# Nanobody contacts on a bacterial DUF721 protein

A helical glutamate stands out in the binding site on this bacterial DUF721 domain-containing protein, with the nanobody's CDR1 and CDR2 loops gathered around it. Beside it lies a nonpolar patch of leucines and alanines. Structures and effects alike are computed rather than measured, each effect reflecting how a model rates the predicted interface.

Target sequence: MSMYLHDKNKRDLTNVSDVLDGLIARIAGTTGGVLLHLKKAWPELAGPSWSGRSDPVRIDGDTLVIEVENGSVASLLRFESPTLLSDLESALGSLPFTKVRLRVRRRQ

Starting nanobody: QVQLVESGGGLVQPRGSLRLSCAASGFTISDYPMSWYRQAPGKEREMVSTIFGQNDIENYSDSVKGRFTISRDNAKNTVYLHMNSLKPEDTAVYYCNAFRHSHRPWGQGTQVTVSS

Co-folded model of the target and the binder:
């Protein structure tokens, strides 16, 4: 089983990364795979309003936990979270969560 | 004018293949995630596949994963859906759409029919 050639070396590295991502998703189950996908595609999923100011960090039961940079962002995203959920479903299909919980980043 | 035109549908036998095309005008497809949806008679429209502009990350519904491949040609401003191993359950009108475009344009769709 050959992985890649030299354009193939790029593909070899990508293929190894894809295999590791697949293994992580399989071990963590369906919710872990969705979270990994959310993290990778977050800039486009969240859009310019949120992508640099938020990060999806965990799926807890039926709730997606999103870390945000400060309380002002939390207030705005709380108001907009139904729209965000609708957008996520539109792009990803069925989701393992129906709610969002916001957590302000504990930076010092 | 923002416009999306789907094409490439048709009648195909089970286990056959088709390639759908979505030609975009009025905007640049690499600026948006591009998605394929389908709607079978009597059913709700469902997401089939999405390709994201950054890093060309691809997402597929479980029902098509492994059989369908989404791709784009930025020079032609066109998105493709390569469908292999088609099943009667894939029969639907297929639509493309640009995620987060302010007008959220829908095309007229293209019919795919897989004979049973």
């Amino acid at each position: 089983m050959s992985m890649y050639l030299h354009d193939k070396n790029k593909r070899d590295l990508t293929n190894v990364s894809d295999v590791l991502d697949g293994l992580i998703a399989r071990i963590a189950g369906t919710t872990g795979g969705v979270l990994l996908h959310l993290k990778k595609a977050w800039p486009e999923l969240a859009g310019p309003s949120w992508s640099g100011r938020s990060d999806p960090v965990r799926i807890d039961g039926d709730t997606l936990v999103i870390e945000v940079e400060n309380g002002s962002v939390a207030s705005l995203l709380r108001f907009e979270s139904p729209t965000l959920l609708s957008d996520l479903e539109s792009a990803l299909g069925s989701l393992p969560f129906t709610k969002v919980r916001l957590r302000v980043r504990r930076r010092q | 004018q923002v416009q999306l035109v789907e094409s490439g549908g048709g009648l195909v036998q089970p286990r056959g293949s088709l390639r759908l095309s979505c030609a975009a005008s009025g905007f640049t497809i690499s600026d948006y995630p591009m998605s394929w949806y389908r709607q079978a008679p009597g059913k709700e429209r469902e997401m089939v596949s999405t390709i994201f502009g950054q890093n060309d990350i691809e997402n597929y519904s479980d029902s098509v994963k492994g059989r369908f491949t989404i791709s784009r040609d930025n020079a032609k401003n066109t998105v493709y859906l390569h469908m292999n191993s088609l099943k009667p359950e894939d029969t639907a009108v297929y639509y493309c759409n640009a995620f987060r475009h302010s007008h959220r344009p829908w095309g007229q769709g293209t019919q795919v029919t897989v004979s049973s």

Numbering runs sequentially along each chain and follows no antibody scheme. The glutamate is target E44, and the patch comprises A41, L45, A91 and L92, bordered by H37 and K40 and by D87 and S90. Each mutation is made in the working design, the best one so far, and compared with it.

## CDR2 beside target H37 and K40

The first design carries E58N, at a CDR2 glutamate that only grazes target H37. It is predicted to bind more weakly and is set aside. The variant has no reliable placement on the target, and so slight an original contact does not explain the loss.

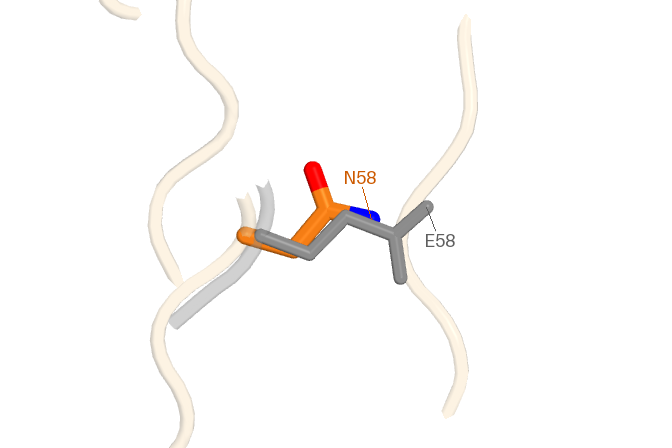
E58N is laid onto the earlier pose, with the old side chain gray and the new one orange; target residues, blue in other close-ups, are too distant to be drawn. In every panel, a dashed line is a polar contact in that particular model; some don't hold up in repeat predictions, and the text doesn't count them.

I57T changes the neighboring isoleucine, which rests against target H37 and K40. Predicted binding weakens, and isoleucine stays. The new pose is uncertain, but the smaller, more polar threonine probably covers the histidine ring and lysine chain less well.

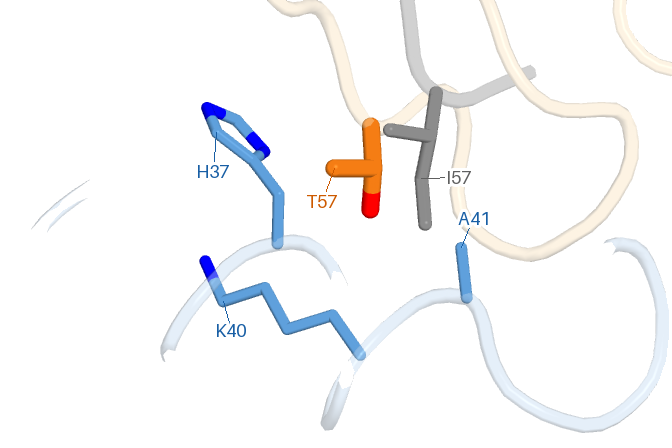
I57T is shown with target H37, K40 and A41.

I57S puts serine at the same contact with target H37 and K40. This design is also predicted to bind more weakly than the start. No dependable pose emerges; as with threonine, the loss of nonpolar surface is a likely cause.

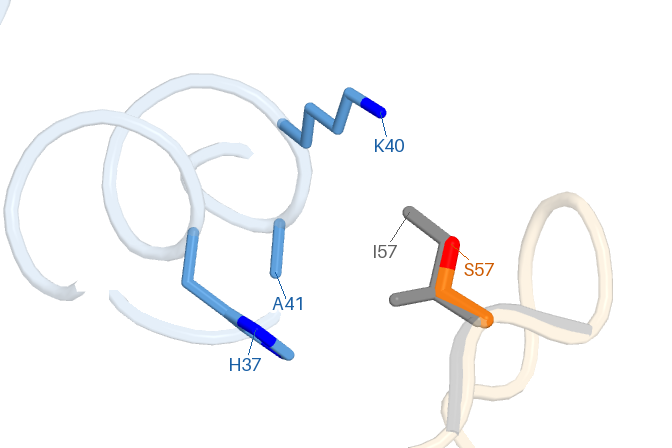
I57S is laid onto the earlier pose beside target H37, K40 and A41.

## CDR1 beside target E44

Y32P replaces a CDR1 tyrosine that makes only glancing contact with target E44. The prediction is for weaker binding, so the mutation is dropped. Its contacts are unresolved, though proline may distort the loop by restricting the backbone.

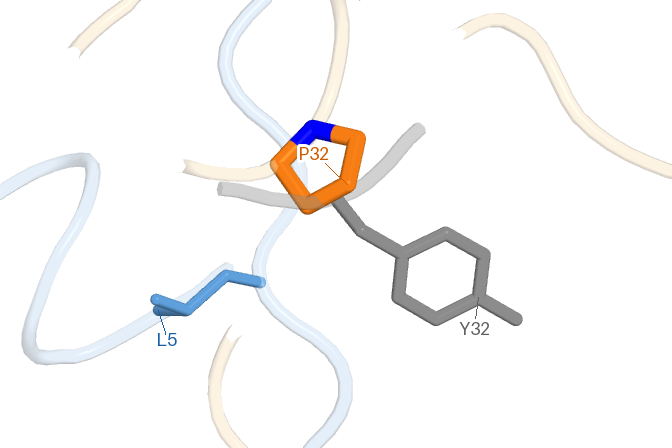
Y32P is shown with target L5.

Next along the loop, P33Y exchanges a proline lying against target E44 for a large aromatic residue. The design is predicted to bind more weakly, and proline remains. The variant cannot be placed with confidence, perhaps because the loop depends on proline's compact, rigid ring.

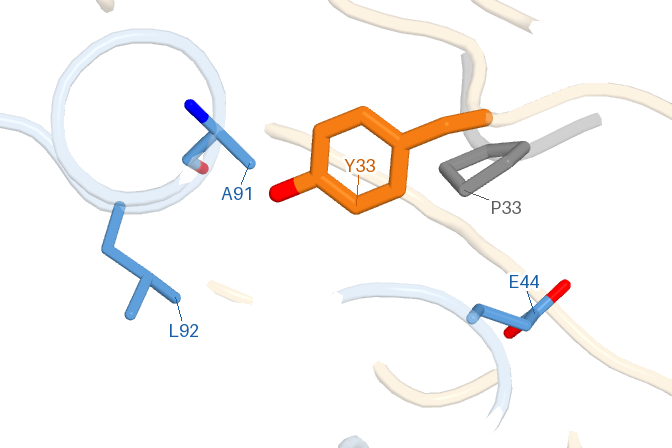
P33Y is laid onto the earlier pose near target E44, A91 and L92.

## The nonpolar patch and its rim

In CDR3, F99R replaces a phenylalanine that contacts target L45, D87 and A91. Weaker binding is predicted, leaving the working design unchanged. The pose is unresolved. Arginine could in principle pair with target D87, but its long, charged side chain may fit poorly beside the nonpolar residues.

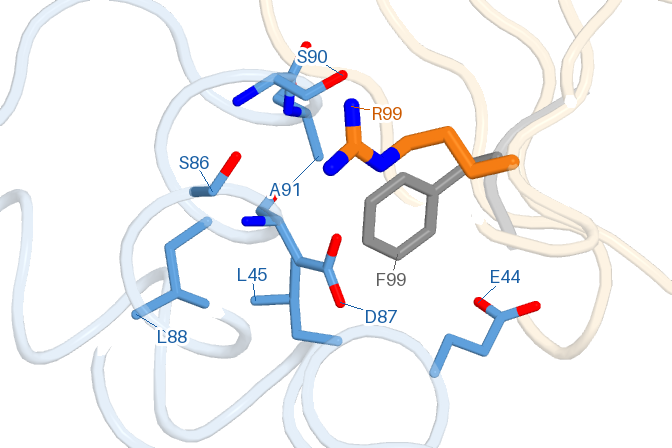
F99R is laid onto the earlier pose among target residues including L45, D87 and A91.

F52L alters the CDR2 phenylalanine nestled among target A41, E44, L45 and L92. With leucine the nanobody is predicted to bind more weakly, so phenylalanine stays. No trustworthy pose results, but a broad, flat ring plausibly fills this patch better than a smaller branched chain.

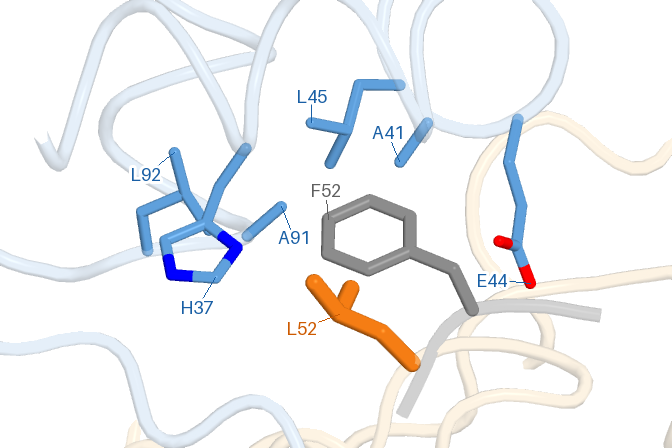
F52L is shown with target H37, A41, E44, L45, A91 and L92.

I57K introduces a positive charge where the binder's isoleucine meets target H37 and K40. It is predicted to bind more weakly and is not kept. Its placement is uncertain; repulsion from target K40 and poorer nonpolar contact could both contribute.

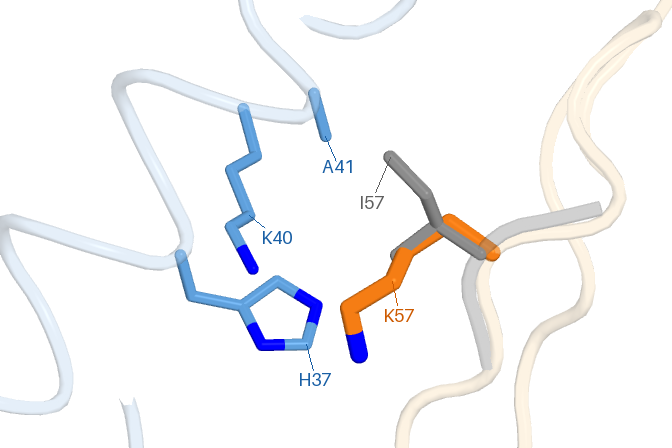
I57K is laid onto the earlier pose beside target H37, K40 and A41.

## The loops along the helix bearing E44

G53S adds a small side chain to a CDR2 glycine whose backbone hydrogen-bonds to target E44. The result is predicted to bind more tightly and becomes the working design. Serine keeps the backbone bond and also bonds to E44 through its hydroxyl. The pose shifts, bringing binder F52 against target H37. A hydroxyl suits a carboxylate and probably explains the gain, although the shift may contribute.

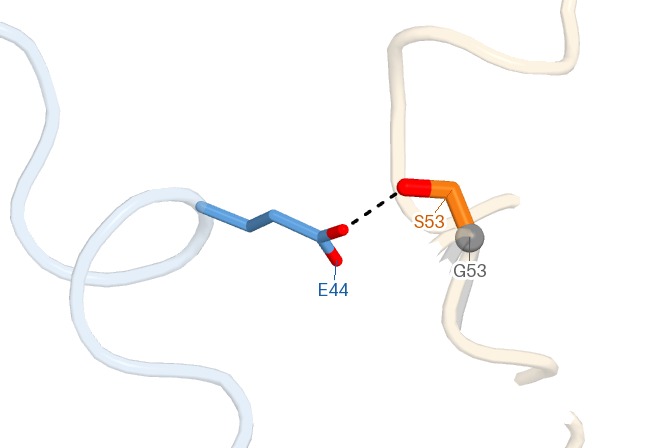
G53S is shown with target E44, with the old binder laid onto the new pose.

On this background, I57L changes an isoleucine that now leans only on target H37. Tighter binding is predicted, and the mutation is carried forward with G53S. Leucine reaches target H37, K40 and A41, while binder F52 loses its contact with H37. Unlike threonine, serine and lysine, leucine keeps the position nonpolar, and branching farther from the backbone may let it fit the helix better than isoleucine.

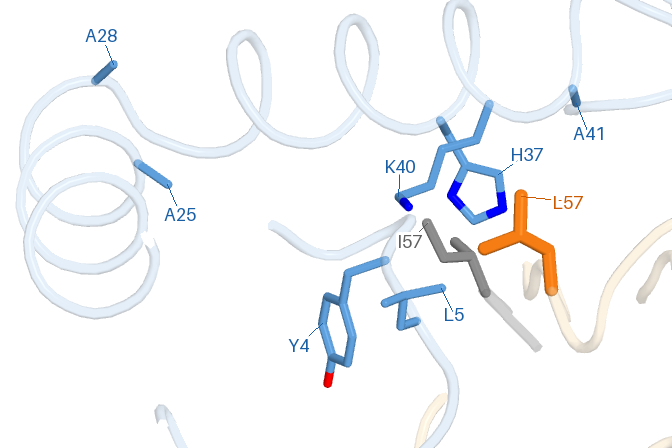
I57L is shown with target residues including H37, K40 and A41.

P33Y is now made alongside binder S53 and L57, again replacing the proline against target E44. This design is predicted to bind far more weakly and is discarded. It has no reliable pose, and the CDR2 changes apparently do nothing to accommodate tyrosine here.

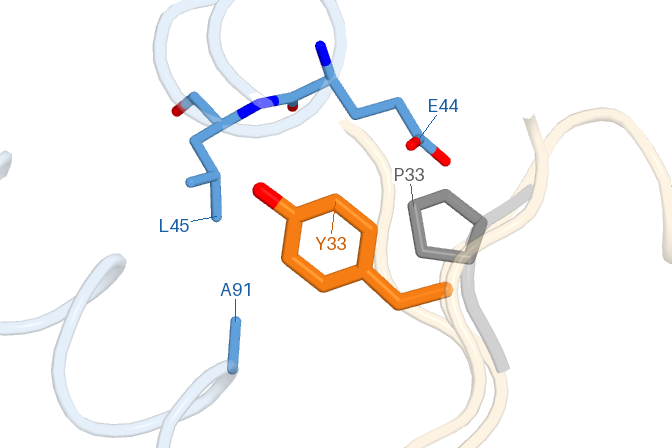
P33Y is shown with target E44, L45 and A91.

## The surface from target D87 to L92

R104S shortens a CDR3 arginine that just brushes target S90. Predicted binding is essentially unchanged, and the working design keeps arginine. Serine makes no lasting contact with the target, which suggests that this peripheral position contributes little.

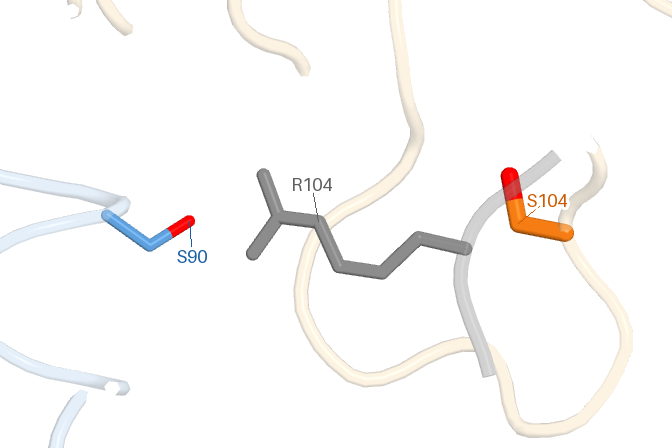
R104S is shown with target S90.

N59D changes a CDR2 asparagine that sits against target H37 and L92 and hydrogen-bonds to the L92 backbone. The design is predicted to bind much more weakly and is dropped. Its pose is uncertain. Because aspartate is nearly the same size, the likely cost is a negative charge next to a leucine and a backbone carbonyl.

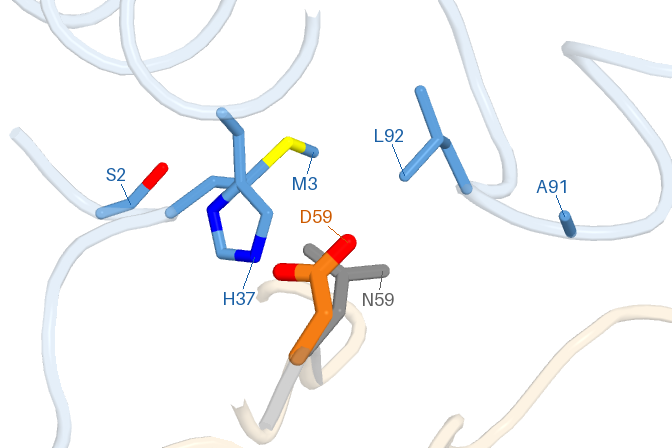
N59D is laid onto the earlier pose near target residues including H37, A91 and L92.

N59Y puts an aromatic ring in place of that same asparagine beside target H37 and L92. The nanobody is predicted to bind more tightly, and Y59 joins S53 and L57 in the working design. Tyrosine touches both target residues but gives up the backbone hydrogen bond. Broad, uncharged contact therefore appears to matter more here than that bond.

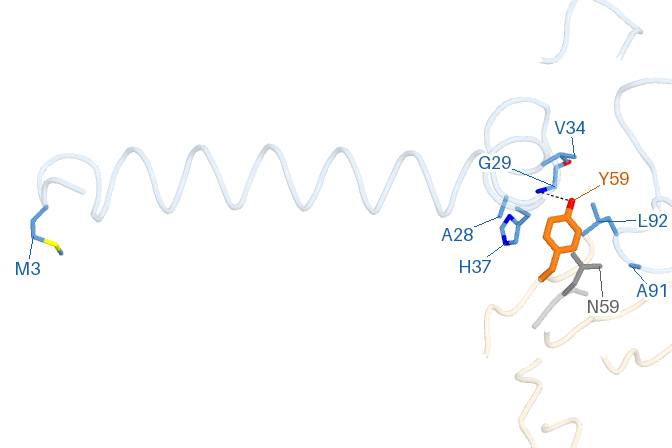
N59Y is shown with target residues including V34, H37 and L92.

F99Q substitutes a neutral amide for the CDR3 ring that meets target L45, D87 and A91. It is predicted to bind about as tightly as the working design, which retains phenylalanine. In a shifted pose, glutamine contacts target S90 and A91 and hydrogen-bonds to the side chain and backbone of S90. Binder R100 loses its bonds to the backbone of target L45 and A46, so gains and losses may cancel.

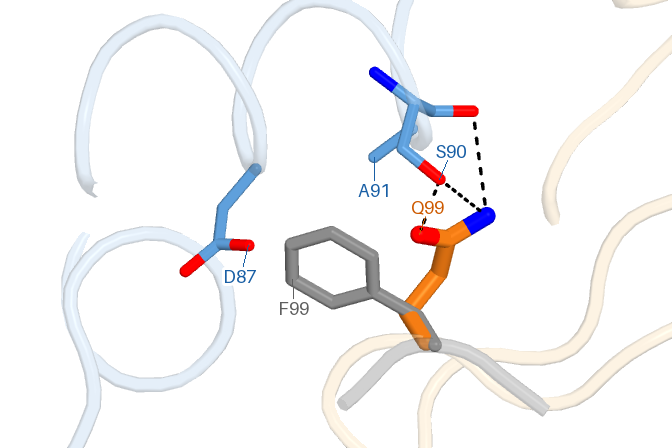
F99Q is shown with target D87, S90 and A91, with the old binder laid onto the new pose.

## CDR1 and CDR3 around target E44 to G47

P33G removes the CDR1 proline ring that rests on target E44. Far weaker binding is predicted, and proline is retained. The variant finds no dependable placement. Since both bulky tyrosine and flexible glycine fare poorly, proline probably provides a close fit together with a constrained backbone.

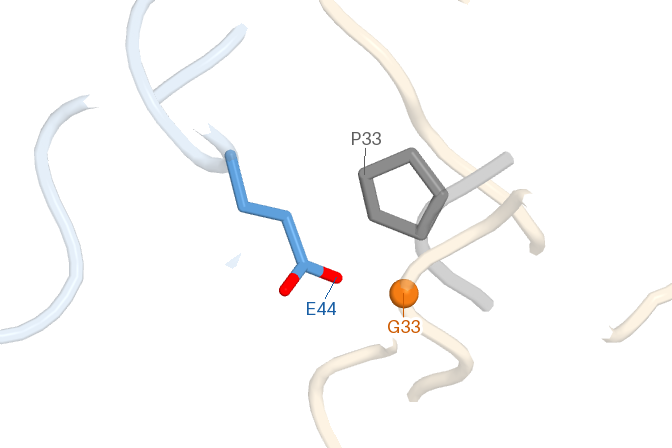
P33G is shown with target E44.

R100L replaces a CDR3 arginine that forms a salt bridge with target D87 and hydrogen-bonds to the backbone of target E44, L45 and A46. The design is predicted to bind more weakly, so arginine stays. Leucine has no persistent target contact. Binder H101 instead bonds to target D87 and the E44 backbone and touches G47, but apparently cannot make up for arginine's charge and reach.

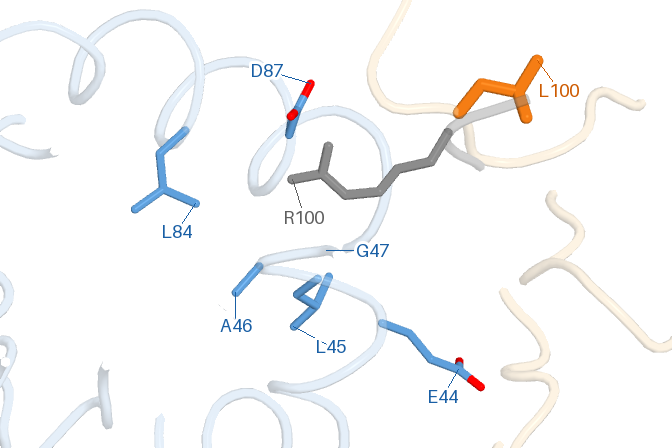
R100L is shown with target E44, L45, A46, G47, L84 and D87.

## The whole interface

The best design combines G53S, I57L and N59Y, all in CDR2. It is predicted to bind far more tightly than the starting nanobody, with moderate confidence in the modelled interface.

Final nanobody: QVQLVESGGGLVQPRGSLRLSCAASGFTISDYPMSWYRQAPGKEREMVSTIFSQNDLEYYSDSVKGRFTISRDNAKNTVYLHMNSLKPEDTAVYYCNAFRHSHRPWGQGTQVTVSS

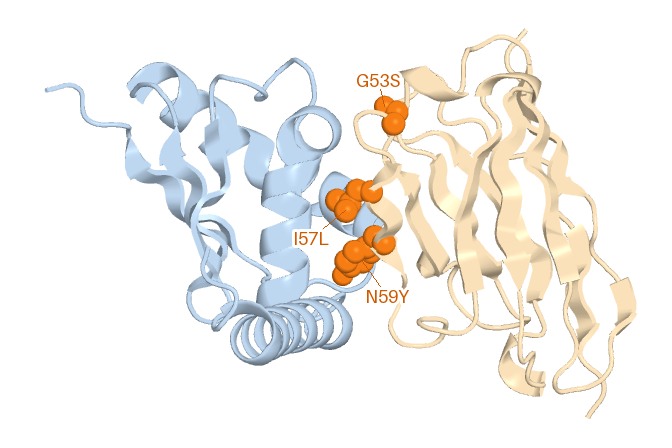
The final complex has the target in pale blue and the binder in pale orange, with side chains that differ from the start as orange spheres.

The predictions favor a binder that offers hydrogen bonds to target E44 and covers the adjacent surface with largely nonpolar side chains. In CDR2, this means a small hydroxyl at 53 for target E44, phenylalanine at 52 for the nonpolar patch, leucine at 57 for target H37 and K40, and tyrosine at 59 for target H37 and L92. Proline is favored at binder position 33, as is arginine at 100, which links target D87 to the backbone around L45. Binder position 99 accepts phenylalanine or glutamine, and 104 accepts arginine or serine. Binder Y37, M47, T50 and Q54 also contact the target, but their importance is untested.

The predictions disfavor small polar residues or lysine at binder position 57, leucine at 52 or 100, and arginine at 99. They also disfavor E58N and Y32P, although the original residues there have little contact with the target at the start. The largest predicted losses come from replacing binder P33 and from placing aspartate at position 59.